# Fitting a helical minibinder to a viral ribonuclease H

The starting design is a 70-residue minibinder with two helices, the second of which lies along ribonuclease H from Klosneuvirinae and makes most of the contacts. All structures and binding effects described here are computed, and none comes from an experiment.

Target sequence: MTNKFDNIIVFTDGACSQNGKKTASAGIGICFPNKEFNNIAEEFTMQPITNQRAELYAIYTALKTITESSKFNKITIYSDSEYSIKSVTEWIKNWEKNNWKTTGNKPVKNQDIIRPLNDILKQYSNLIIFKHVRSHTGKKTFEAIYNDMADKLACSKVQREVIRIKIDTSNIDDIEISD

Starting binder: QRRAKLRREVDRLMEWYMEKFEELEEEFMEVMRELGFSEEIIDNFANELEELLDMFEYEVDLAVDEFDEQ

Early in the second helix, binder Asp43 pairs with target Arg160, and binder Asn47 hydrogen-bonds to target Cys16 and Asn51. Farther along, binder Met55, Tyr58, Glu59 and Leu62 surround target Trp91, while binder Asp61 holds a target loop at Thr103. Each trial edits the incumbent, meaning the best binder so far.

## The polar contacts and their surroundings

What happens when Gly36 to Tyr, Asn47 to Tyr and Asp61 to Leu are made together? The result is a large predicted loss. Binder Gly36 has no lasting partner, but Asn47 and Asp61 both hydrogen-bond to the target backbone, and the edited binder cannot be placed reliably. Removing those polar anchors is a plausible cause.

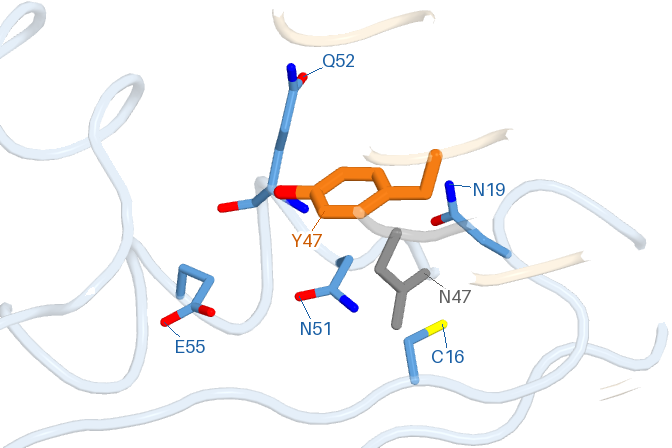
Asn47 to Tyr, with the old side chain gray, the new one orange, and target Cys16, Asn19, Asn51 and Gln52 blue. The close-ups each come from a single predicted structure, whose polar contacts are dashed; some don't hold up in repeat predictions, and the text doesn't count them.

How do Glu34 to Leu and Glu48 to Phe fare? Predicted binding is reduced. Binder Glu48 only grazes target His136, and neither new side chain finds a steady partner. Binder Glu59 also loses its bonds to target Lys86 and Trp91, for reasons the local contacts leave unclear.

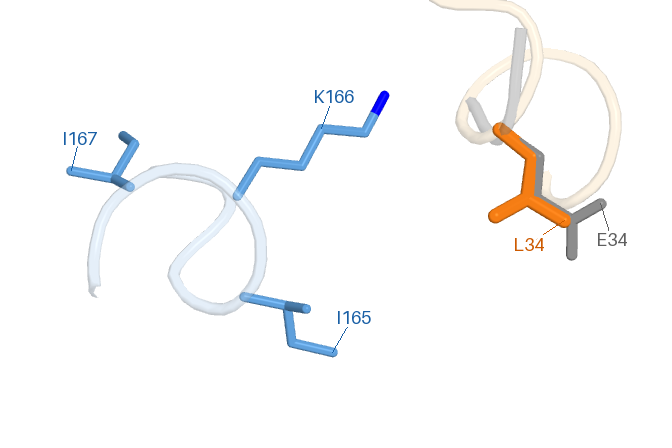
Glu34 to Leu, with target Ile165, Lys166 and Ile167.

What about two conservative edits, Asn44 to Gln and Glu51 to Asp? They are predicted to diminish binding. Binder Gln44 settles against target His136, but Asp51 bonds to target Gln52, whereas Glu51 reaches the backbone of target Glu82 and Tyr83. The shorter acid may be unable to span that gap.

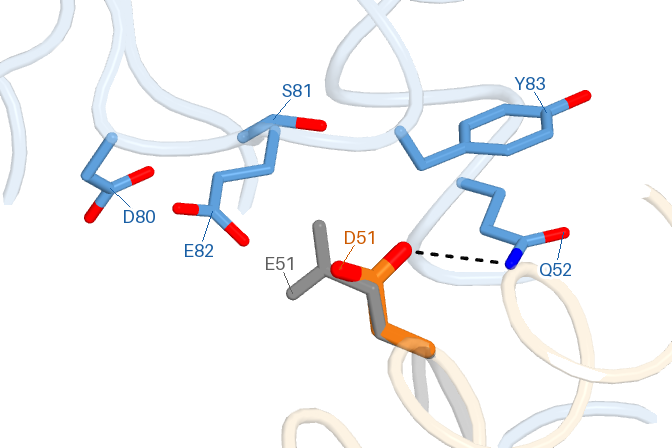
Glu51 to Asp, with target Gln52, Glu82 and Tyr83.

What follows from Glu39 to Leu with Glu40 to Arg? Predicted binding falls sharply, and no dependable arrangement emerges. Both glutamates lie near target Arg160, with Glu40 resting against it. Removing two acids and adding a positive charge there may create repulsion.

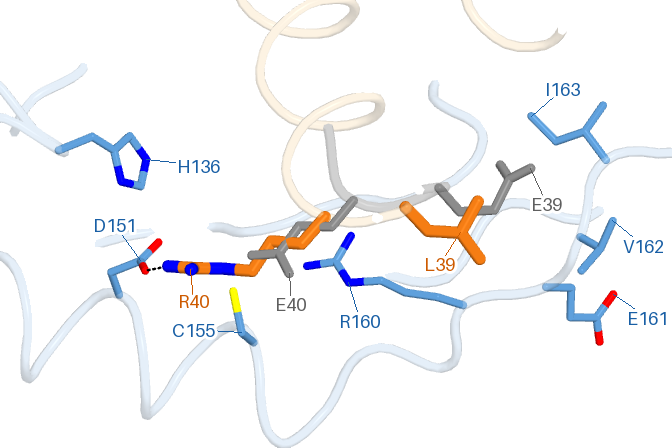
Glu40 to Arg and Glu39 to Leu, with target Asp151, Arg160, Glu161 and Ile163.

## The central face and the turn between the helices

How does the interface respond to Met55 to Glu and Asp61 to Asn? It suffers a large predicted loss. Binder Met55 nestles among target Glu82, Tyr83, Lys86 and Trp91. Glutamate forms a salt bridge with that lysine, but leaves the tyrosine and approaches the like-charged Glu82. Binder Asn61 also loses side-chain hydrogen bonds to target Thr103, so either edit could be responsible.

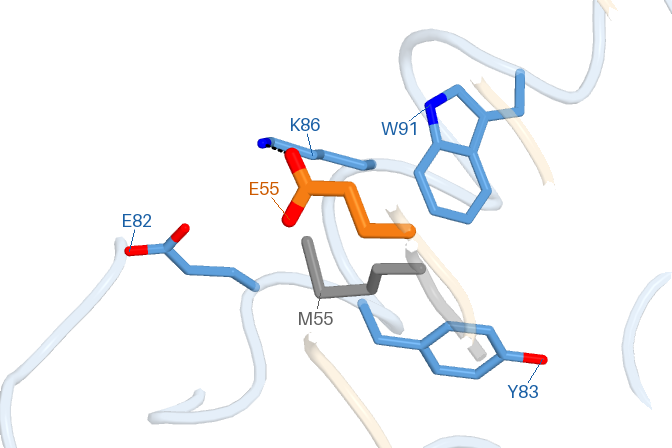
Met55 to Glu, with target Glu82, Tyr83, Lys86 and Trp91.

What do Arg33 to Asn and Ser38 to Asn do near the turn? They bring a predicted loss. Binder Arg33 only brushes target Ile163, and neither asparagine makes a lasting contact. Yet the binder shifts, giving up hydrogen bonds to target Ser17, Asn51 and Thr103. The contacts at the edited positions do not explain the movement.

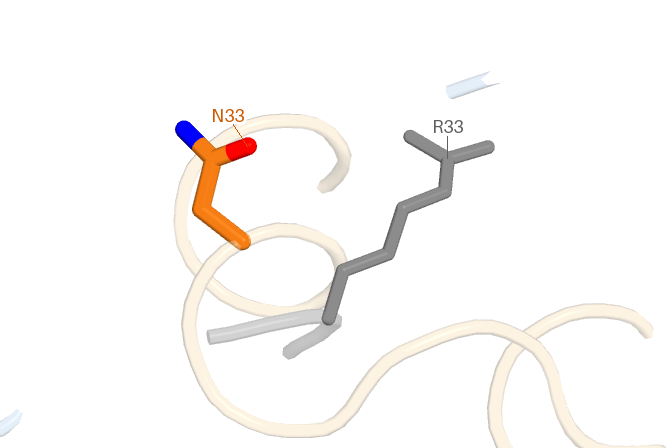
Arg33 to Asn, with the old binder overlaid on the new pose and no target residue near enough to draw.

Where do Arg33 to Phe, Leu35 to Phe and Asp61 to Arg lead? Predicted binding is greatly reduced. The binder moves, and although its Phe35 meets target Gly138, Arg61 keeps none of aspartate's hold on target Thr103. A long cation probably suits that loop poorly, though this trial does not isolate it.

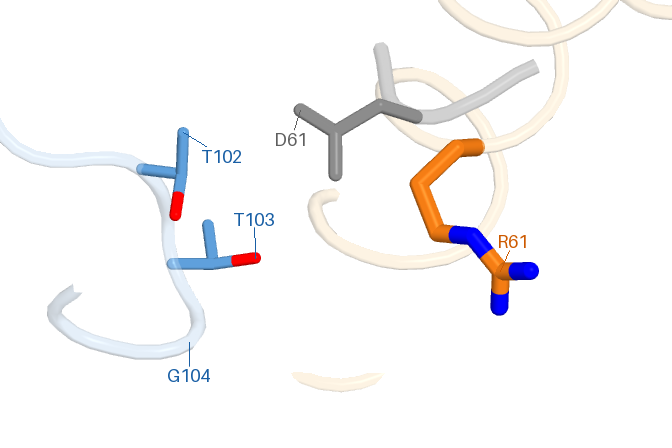
Asp61 to Arg, with target Thr102, Thr103 and Gly104.

What if two acids are shortened, Glu50 to Asp and Glu59 to Asp? This gives a large predicted gain and becomes the incumbent. Binder Asp50 turns a glancing contact with target Asn19 into a hydrogen bond. Binder Asp59 keeps the salt bridge to target Lys86 and the hydrogen bond to target Trp91, while elsewhere binder Glu15 pairs with target Lys106. Shorter side chains have less freedom to lose on binding, which may help at either position.

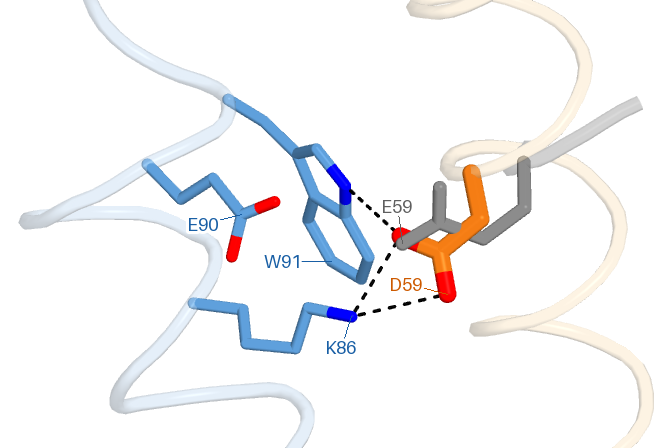
Glu59 to Asp, with target Lys86, Glu90 and Trp91.

## Around the target's tryptophans

With both aspartates carried forward, what comes of Tyr58 to Glu and Leu62 to Val? Predicted binding is essentially unchanged. Binder Glu58 loses tyrosine's contacts with target Tyr83 and Lys109, but still lies against target Trp91 and Trp95, hydrogen-bonding to the latter. The smaller Val62 retains only target Asn94. A new salt bridge from binder Glu57 to target Lys109 may compensate. The incumbent stays.

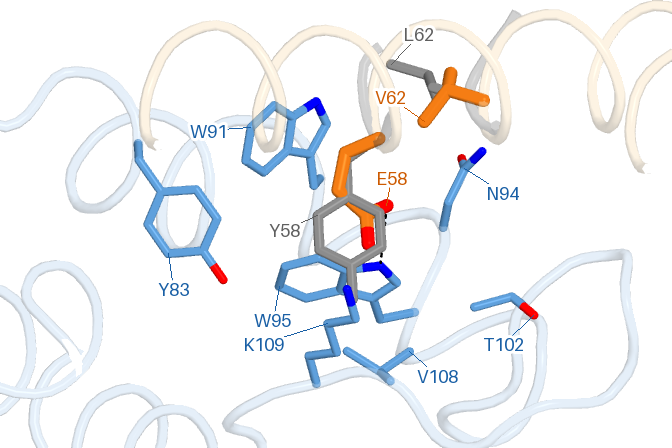
Tyr58 to Glu and Leu62 to Val, with target Tyr83, Trp91, Asn94 and Trp95.

How about Arg7 to Lys, Tyr58 to Asn and Glu69 to Gln? Together they are predicted to boost binding, and all are carried forward. Binder position 7 still only skims target Thr103, Asn58 keeps just target Trp91, and Gln69 replaces a salt bridge to target Lys97 with a hydrogen bond. Binder Glu57 again pairs with target Lys109. Removing tyrosine may free that lysine, but the same bridge brings no net gain in the previous trial, so it is at most a partial explanation.

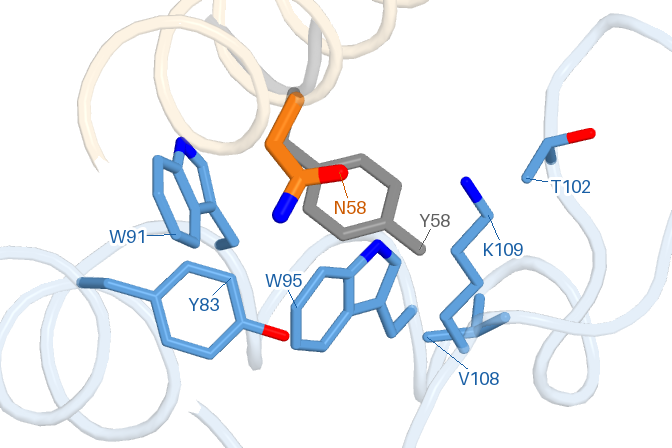
Tyr58 to Asn, with target Tyr83, Trp91, Trp95 and Lys109.

What is the effect of Leu62 to Tyr with Gln69 to Thr? Predicted binding holds level, and neither edit is kept. Binder Tyr62 adds target Glu90 to leucine's partners, while Thr69 loses the hydrogen bond to target Lys97. The effects may cancel, or both may be small.

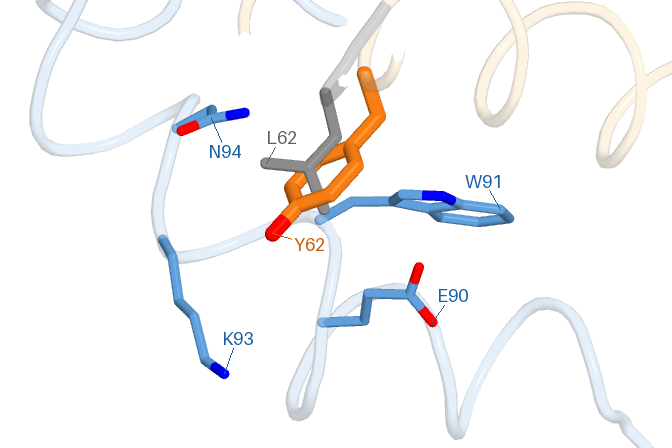
Leu62 to Tyr, with target Glu90, Trp91, Lys93 and Asn94.

## Along the length of the second helix

How does the incumbent take Glu40 to Arg, Ala46 to Asn and Asp61 to His? The predicted loss is large, and the binder's placement becomes uncertain. Binder Ala46 has no steady partner, but Glu40 leans on target Arg160 and Asp61 bonds to target Thr103. Losing these acids is the likelier cause, in keeping with earlier trials.

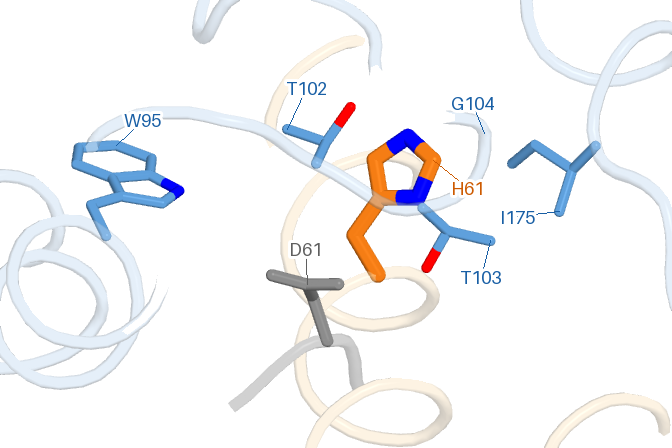
Asp61 to His, with target Trp95, Thr102, Thr103 and Gly104.

What results from Glu15 to Asp, Phe28 to Ile and Glu51 to Ser? Predicted binding stays about the same, so the incumbent stands. Binder Asp15 preserves the bridge to target Lys106, and position 28 remains out of contact. Binder Ser51 gives up the backbone bonds to target Glu82 and Tyr83, which cautions against blaming the earlier Asp51 result on those bonds alone.

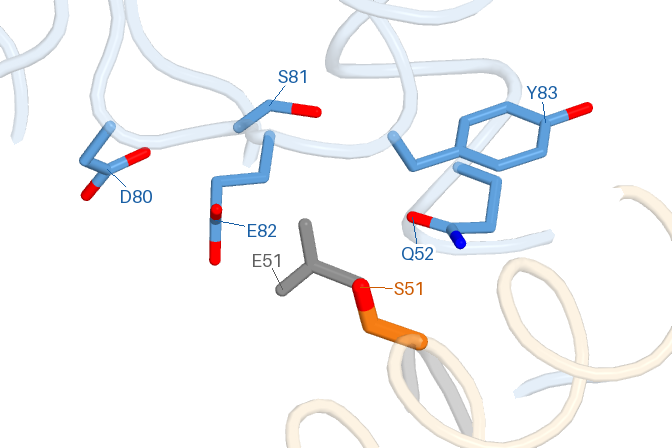
Glu51 to Ser, with target Gln52, Glu82 and Tyr83.

And three amides, Glu39 to Gln, Ala46 to Asn and Leu52 to Gln? They are predicted to diminish binding greatly. The original residues have little or no target contact. Now binder Gln39 rests on target Ile163, while Asn46 and Gln52 graze target Asn19 and Glu82, respectively. These contacts explain little, though asparagine's poor fit in helices or the loss of leucine could unsettle the binder's fold.

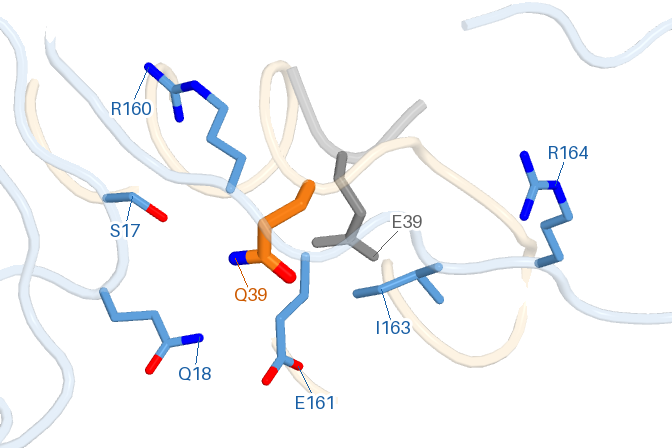
Glu39 to Gln, with target Gln18, Arg160 and Ile163.

What do Met55 to Val and Asp59 to His bring? The pair yields a predicted loss. Binder Val55 keeps target Tyr83 and Trp91 but no longer reaches target Glu82, and His59 trades the salt bridge with target Lys86 for a hydrogen bond. Thinner packing and weaker charge pairing could both contribute.

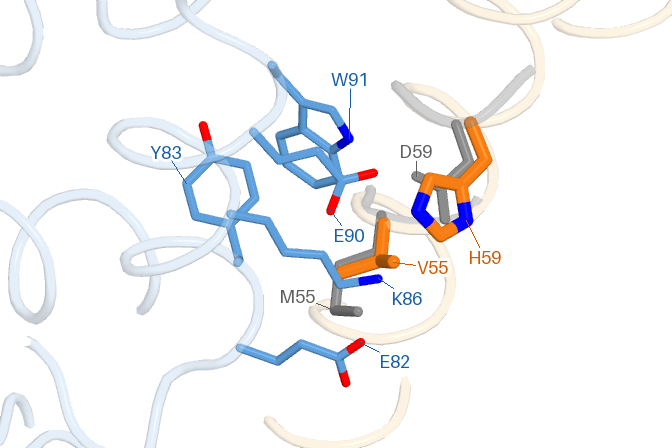
Met55 to Val and Asp59 to His, with target Glu82, Tyr83, Lys86 and Trp91.

How does Glu39 to Gln fare alongside Phe56 to Leu? There is no clear predicted change, and the incumbent remains. Binder Gln39, like glutamate, only brushes the region of target Arg160, and position 56 stays out of contact. This suggests that the loss with three amides owes more to Asn46 or Gln52.

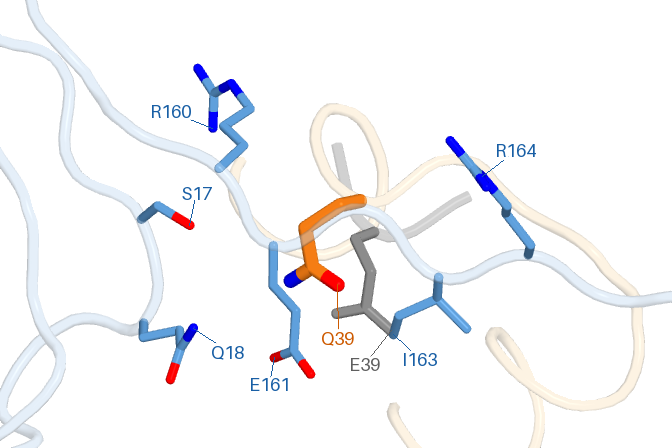
Glu39 to Gln, with target Ser17, Arg160 and Glu161.

## The whole interface

The best design overall carries Arg7 to Lys, Glu50 to Asp, Tyr58 to Asn, Glu59 to Asp and Glu69 to Gln. It shows a large predicted gain over the start, with a confidently modelled interface.

Final binder: QRRAKLKREVDRLMEWYMEKFEELEEEFMEVMRELGFSEEIIDNFANELDELLDMFENDVDLAVDEFDQQ

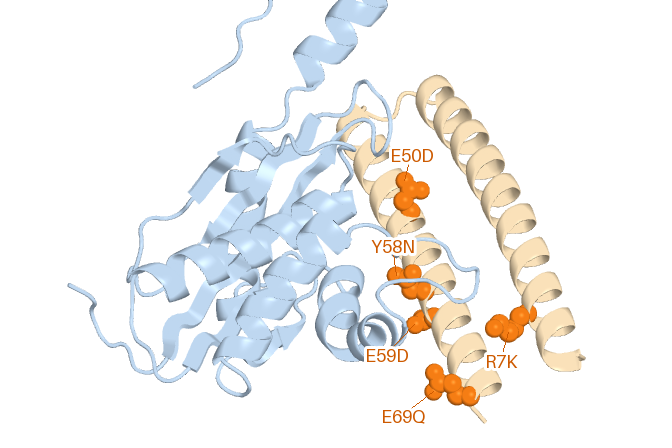
The final complex, with the target pale blue, the binder pale orange and side chains that differ from the start as orange spheres.

The predictions favor an acidic, hydrogen-bonding helix face with a small hydrophobic center. Binder Glu40 and Asp43 meet target Arg160, Asn47 bonds to target Cys16, Asp50 to target Asn19, Asp59 to target Lys86 and Trp91, and Asp61 to target Thr103. A flexible, nonpolar Met55 appears to suit target Tyr83 and Trp91, while binder positions 58 and 62 accept varied side chains.

The predictions disfavor designs that replace binder Asp61 or place arginine at 40, asparagine at 46, tyrosine at 47, or glutamate or valine at 55. Each of these comes with other edits, so the warnings are inferences. Positions with little target contact also deserve care, since edits near the turn can move the whole binder.